Designing a minibinder against an OmpR family response regulator

The target is a DNA-binding response regulator of the OmpR family from Acidobacteriota, possibly just one domain of it. The binder is a helical protein of 89 residues. Nothing here is measured in the laboratory: all structures and binding effects are computed predictions.

Target sequence: MSKITACADRAGRLGMVCMEAANSSKKRILIGDDDPGMRLALLIRLRANNYEVSCAGDGLSVVAEARKHRPDLILLDLGMPSGDGYTVLHMLQGEPSEAQIPVIVLSARDRASHEERSKEAGAALFLQKPVETELLLSSITQALAESEFAPH

Starting binder: MELERMIEPLRSLLSFIAKARERLKRIDDEESAENYDEFFKALPRYVARLVSKAAKFSNSEEIAELAKEVKEEFEKLMKEYREFKKRRR

Predicted starting complex, target first:
Amino acid sequence: MSKITACADRAGRLGMVCMEAANSSKKRILIGDDDPGMRLALLIRLRANNYEVSCAGDGLSVVAEARKHRPDLILLDLGMPSGDGYTVLHMLQGEPSEAQIPVIVLSARDRASHEERSKEAGAALFLQKPVETELLLSSITQALAESEFAPH
Amino acid sequence: MELERMIEPLRSLLSFIAKARERLKRIDDEESAENYDEFFKALPRYVARLVSKAAKFSNSEEIAELAKEVKEEFEKLMKEYREFKKRRR
């Protein structure tokens, strides 16, 4: 993947448009889910829709990957790791000086019991499993758009 | 409601630290310790924030005991991580 950048020099020659948009048009999604079958199913669906996808199977790995690679969005299963997806969600909230990565929570648990708590912990959206592809993709688009309109 | 908003995160963090300690024991020789550096940078900051918030509930013995447990288990985890990195160099 080549990055086309018109370098503005100190003399103020800004006549060329930065072409980083073409390189950045493919958004990166991190999937945090401990079920290998679910990870694969989500990966296939998202890659078919022009996303770059990486996966992590436990909470430690989700936090490490998110901080190291700074994906554009995280899909997080609350049942992962067994015990406390909410701690992972809290840790995924970055420093106040950092851009926040939107997190969509995917959960088999009841929406009435978990949606408000997940949003209080910083989730952008809550989706109850199973999730239809159209709803998943539109939710991702929405979360990405809202993140771009809240610049750091 | 404010007490529950403090107790729940402390219990959740304590459970998470226990799982991280078990996970550390299972990292095999082929994995680089550097893969987890970002997690171990983030964890102390979250522990500090949560324990600092817990200190505002000075009249709750339950919150004080949970915060103490969190600090103790966190220190054990960090020691184990430092020893893990030392052996893998």

The target's site is mostly helical. Leu60, Val63, Thr87, Val88 and Met91 offer nonpolar surface, accompanied by polar and charged residues such as Asp58, Arg67, His90, Glu95, Arg117 and Glu120. The binder meets it with helices 1 and 2. Each design edits the reference, the best binder so far, and is compared with it. Edited positions always belong to the binder.

Problem 1. What happens when Glu8 goes to Ser in helix 1 and Arg45 to Glu in helix 2?

Solution. Predicted affinity is about the same, so the starting binder remains the reference. Ser8 gives up a salt bridge to target Arg117. Position 45 switches its bridge from target Glu95 to Arg67, but either charge leaves it beside a like-charged neighbor, perhaps making this an even trade.

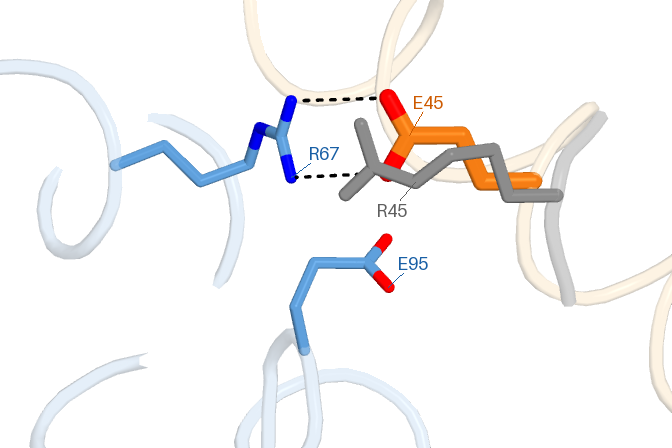
Arg45 to Glu beside target Arg67 and Glu95, with the old side chain gray, the new one orange and target residues blue. Throughout, dashed lines are the polar contacts of just the one model drawn; a bond that most other predictions lack is treated as absent in the text.

Problem 2. How does the binder fare with Ser12 to Val, Glu38 to Arg, Ala42 to Glu and Tyr46 to Phe?

Solution. It ranks far worse, with no reliable binding arrangement. Valine lacks the hydroxyl Ser12 offers target Asp84, and Arg38 puts a positive charge where glutamate paired with target Arg67. Either could hurt, but the edits cannot be separated.

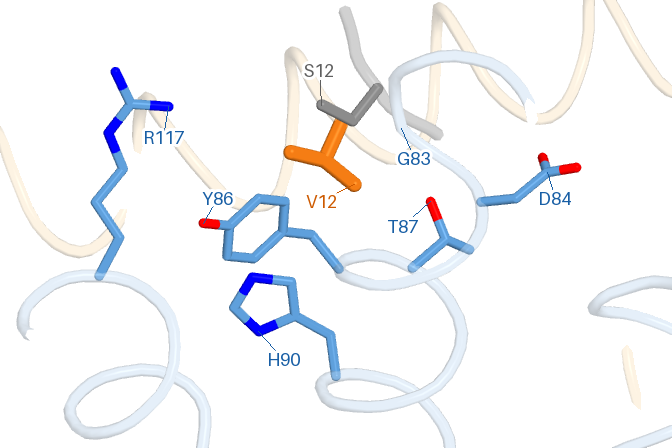
Ser12 to Val near target Asp84 and Thr87.

Problem 3. What follows from Pro9 to Ile in helix 1 and Asn59 to Asp in a loop?

Solution. Predicted affinity is higher, and this design becomes the reference. Ile9 rests against target His90, where proline made no lasting contact, and binder Leu13 gains a backbone hydrogen bond to target Thr87. Position 59 stays off the interface, so added packing and a more regular helix are plausible, unproven causes.

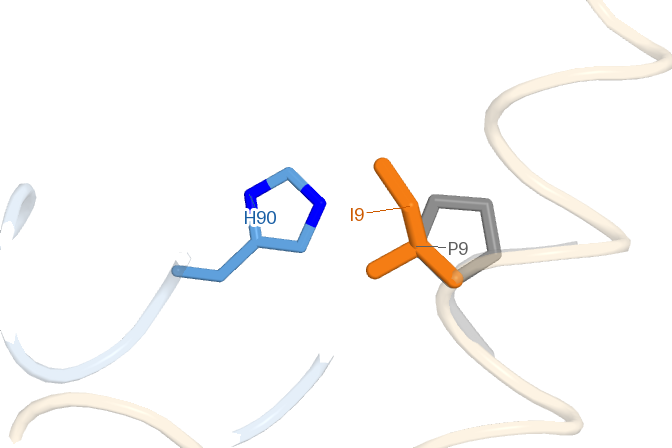
Pro9 to Ile beside target His90.

Problem 4. What is the effect of Arg5 to Leu, Ile9 to Leu, Tyr36 to Leu and Glu38 to Arg?

Solution. Computed binding goes down. Leu5 and Leu9 both reach target Tyr86, and Leu36 still meets target Leu60. However, the salt bridges from position 5 to target Glu120 and from 38 to target Arg67 vanish, which may outweigh the new packing.

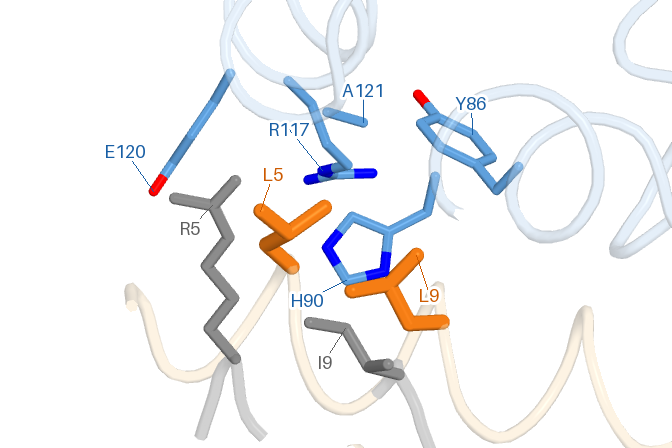
Arg5 to Leu and Ile9 to Leu near target Tyr86, His90, Arg117 and Glu120.

Problem 5. How do Leu13 to Asn, Phe16 to Trp, Arg23 to His and Lys41 to Trp change things?

Solution. They are predicted to impair binding severely, leaving the complex uncertain. Phe16 lies against target Thr87, Val88 and Met91, where tryptophan may be too bulky. Histidine is also a poor substitute for Arg23 in its salt bridge to target Asp58.

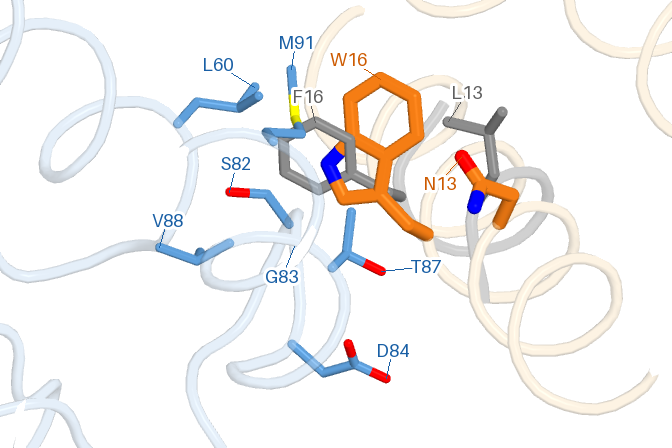
Phe16 to Trp and Leu13 to Asn near target Thr87, Val88 and Met91.

Problem 6. What about Phe16 to Asn, Ala20 to Glu, Phe39 to Val and Tyr46 to Met?

Solution. Predicted affinity is far lower, and no dependable complex emerges. All three replaced rings lie against target Met91, with Phe39 also covering target Leu60 and Val63. Removing them together probably strips the nonpolar center of the interface.

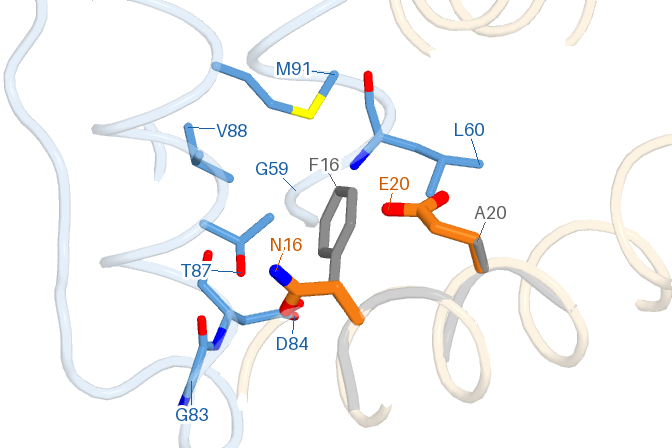
Phe16 to Asn and Ala20 to Glu, overlaid on the reference's pose, near target Leu60, Thr87 and Met91.

Problem 7. Where do Ile9 to Arg, Ser12 to Gly, Phe16 to Met and Arg45 to Glu lead?

Solution. The design ranks better and takes over as the reference, with all four edits carried forward. Arg9 keeps the contact with target His90, and Gly12 the backbone hydrogen bond to target Thr87. Met16 meets target Leu60 and Thr87, covering less than phenylalanine did, while Glu45 bridges to target Arg67. Smaller residues at 12 and 16 may let helix 1 settle more comfortably, though no edit is isolated.

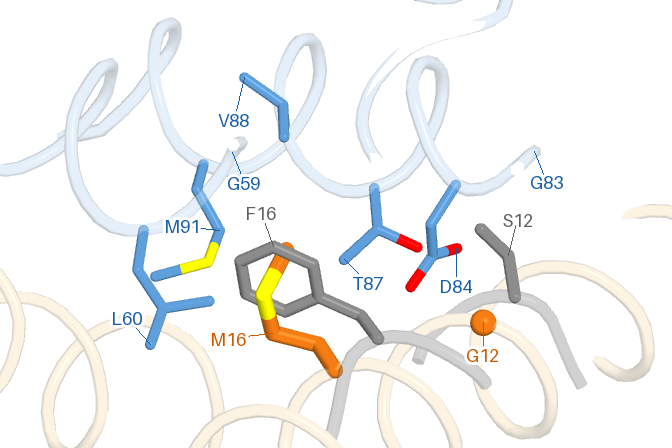
Phe16 to Met and Ser12 to Gly near target Leu60, Asp84 and Thr87.

Problem 8. What comes of Arg5 to Met, Arg9 to Ala, Glu45 to Met and Arg49 to Gly?

Solution. Computed binding drops sharply. The salt bridges to target Glu120 and Arg67 disappear, and Ala9 falls short of target His90. Glycine at 49 may also loosen helix 2.

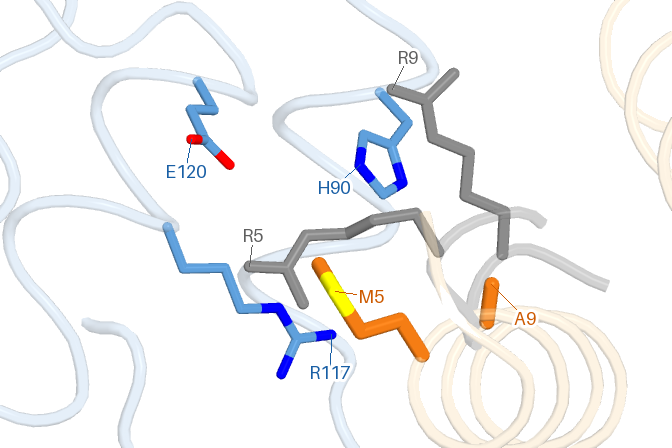
Arg5 to Met and Arg9 to Ala near target His90, Arg117 and Glu120.

Problem 9. How does Arg9 to Ile perform alongside Ile63 to Thr in helix 3?

Solution. It ranks worse. Ile9 touches target Tyr86, Thr87 and His90, but binder Arg5 loses its bridge to target Glu120 and Gly12 its hydrogen bond to target Thr87. Helix 1 may shift unfavorably, or Thr63, away from the interface, may disturb the fold.

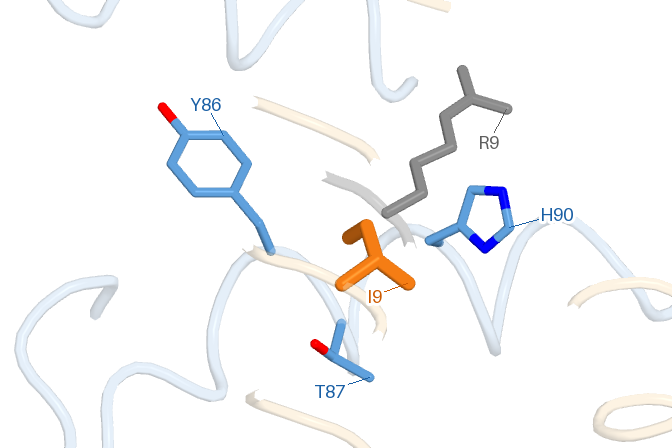
Arg9 to Ile beside target Tyr86, Thr87 and His90.

Problem 10. What do Ser15 to Asn, Glu38 to Tyr, Phe39 to Val and Leu43 to Glu do?

Solution. Predicted affinity is much lower, with no trustworthy placement of the binder. Tyr38 cannot form a salt bridge with target Arg67, Val39 offers less nonpolar surface, and Glu43 brings charge where leucine met target Met91. Helix 2 probably loses its footing.

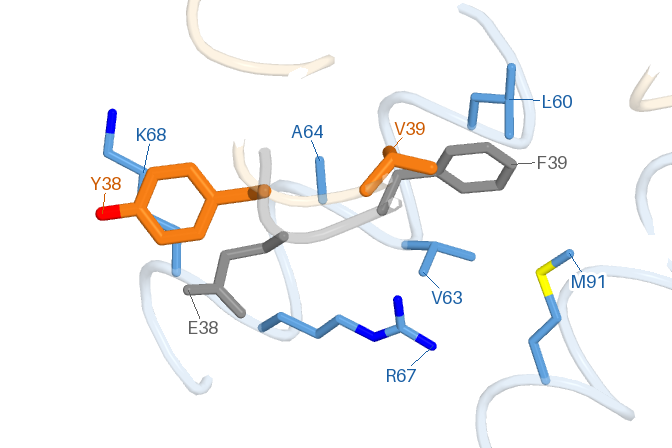
Glu38 to Tyr and Phe39 to Val near target Leu60, Val63, Arg67 and Met91.

Problem 11. What results from Arg9 to Glu and Ala20 to Pro, both in helix 1?

Solution. The pair is predicted to diminish binding greatly. Glu9 adds a hydrogen bond to target His90, but position 20 leaves target Leu60 and binder Arg23 loses its bridge to target Asp58. Proline distorts helices, making it a likely suspect.

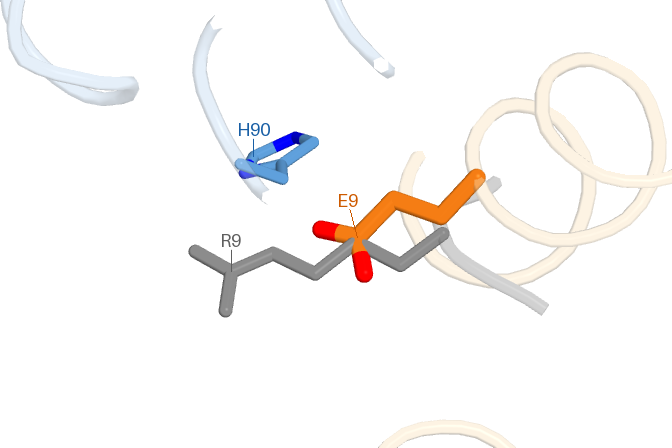
Arg9 to Glu beside target His90.

Problem 12. How does a design with Glu8 to Lys, Lys19 to Ser, Arg23 to Gln and Arg49 to His compare?

Solution. It ranks far worse. Ser19 and Gln23 hydrogen-bond to the target loop at Gly83 and Ser82, but the salt bridges to target Arg117 and Asp58 are gone. Design 1 tolerates losing the former, so suspicion leans toward the latter or toward Lys8 facing a like charge.

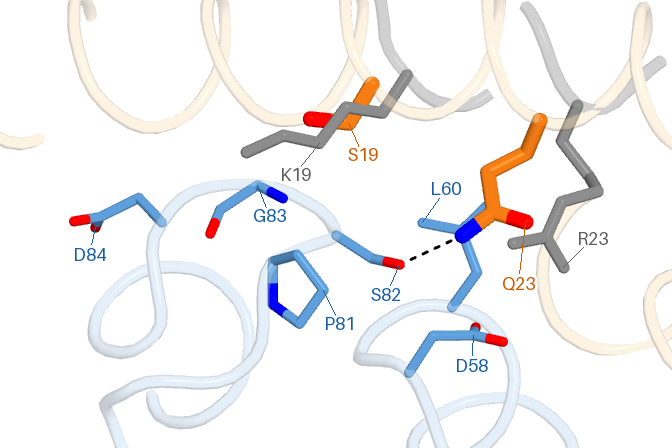
Lys19 to Ser and Arg23 to Gln near target Asp58, Ser82 and Gly83.

Problem 13. What happens with Arg5 to Trp, Leu13 to Ile, Met16 to Gly and Glu45 to Met?

Solution. Computed binding falls steeply, and the binder's position is unclear. Gly16 has no side chain to cover target Leu60 and Thr87, and the charged partners of target Glu120 and Arg67 at positions 5 and 45 are removed. These losses may add up.

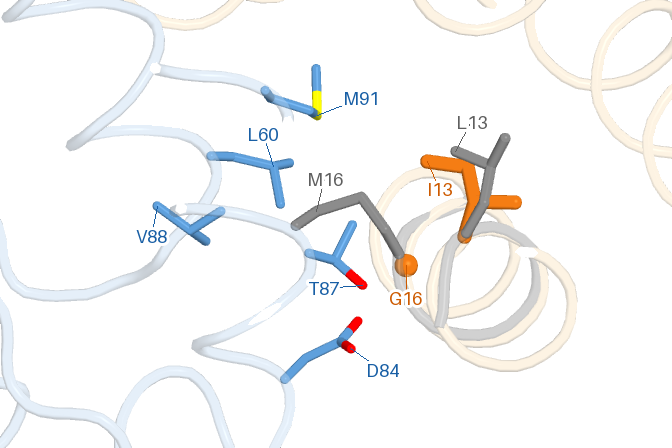
Met16 to Gly and Leu13 to Ile, overlaid on the reference's pose, near target Leu60 and Thr87.

Problem 14. What is the outcome of Arg9 to Gln, Leu13 to Ala, Met16 to Tyr and Ala42 to Trp?

Solution. Predicted affinity is far lower. Tyr16 and Trp42 spread over more of the target, both reaching its Met91, but binder Phe39 loses that contact and Glu38 its bridge to target Arg67. The large rings may displace these established partners.

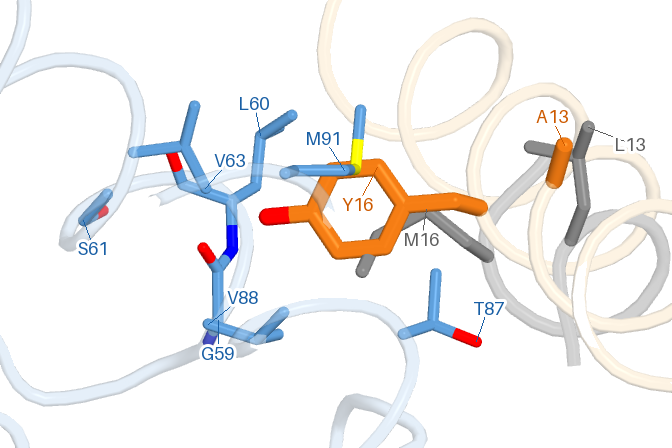
Met16 to Tyr and Leu13 to Ala near target Gly59, Leu60, Thr87 and Met91.

Problem 15. How do Lys41 to Glu in helix 2 and Arg89 to Gln at the C-terminus affect the binder?

Solution. Computed binding is essentially unchanged, and the reference stays. Either residue at 41 only grazes target Arg67, and position 89 is off the interface. Binder Glu45 loses its bridge to target Arg67, suggesting that this pairing is dispensable.

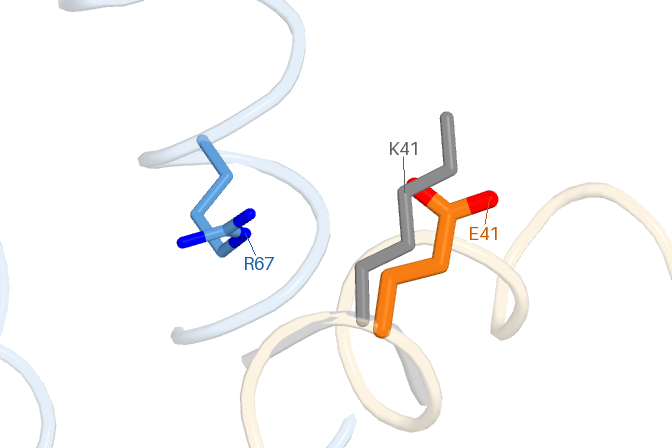
Lys41 to Glu near target Arg67.

Problem 16. What follows from Gly12 to Pro, Tyr36 to Met, Ala42 to Gly and Lys79 to Ala?

Solution. The edits are predicted to impair binding heavily. Pro12 loses the backbone hydrogen bond to target Thr87, and Met36 lacks tyrosine's hydrogen bond to target Asp58. Binder Glu38 also stops pairing with target Arg67. Proline and glycine may unsettle both contacting helices.

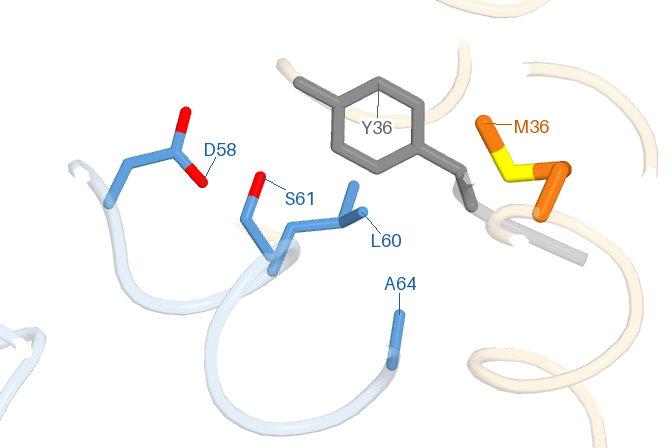
Tyr36 to Met near target Asp58, Leu60 and Ser61.

The best binder overall is design 7, which ranks better than the start and has a confidently predicted interface. It carries Pro9 to Arg, Ser12 to Gly, Phe16 to Met, Arg45 to Glu and Asn59 to Asp.

Final binder: MELERMIERLRGLLSMIAKARERLKRIDDEESAENYDEFFKALPEYVARLVSKAAKFSDSEEIAELAKEVKEEFEKLMKEYREFKKRRR

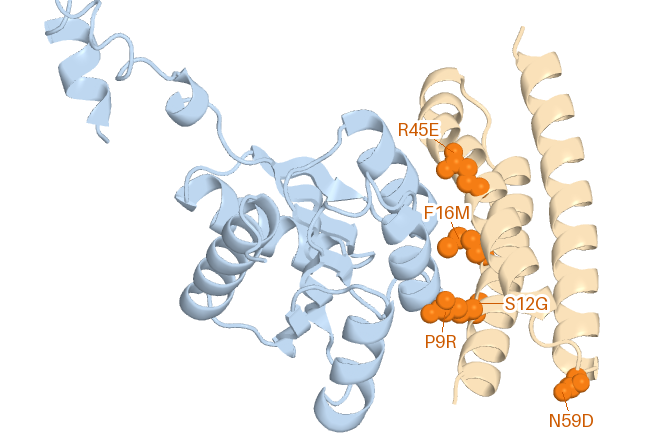
The final complex, with the target pale blue, the binder pale orange and side chains that differ from the start as orange spheres.

Because every design combines edits, the lessons for single positions are inferences. The predictions favor a nonpolar center, with binder Met16, Phe39, Leu43 and Tyr46 covering target Leu60, Val63, Thr87 and Met91. They favor small residues at binder positions 12, 20 and 42, and a side chain at 9 long enough to reach target His90.

Around that center they favor complementary partners: binder Arg5 for target Glu120, Arg23 and Tyr36 for target Asp58, and Glu38 for target Arg67. Binder positions 41 and 45 look more forgiving. The predictions disfavor proline within helix 1, oversized rings at 16 and 42, shrinking Phe39, charge in the nonpolar center, and trading those salt bridges for extra packing.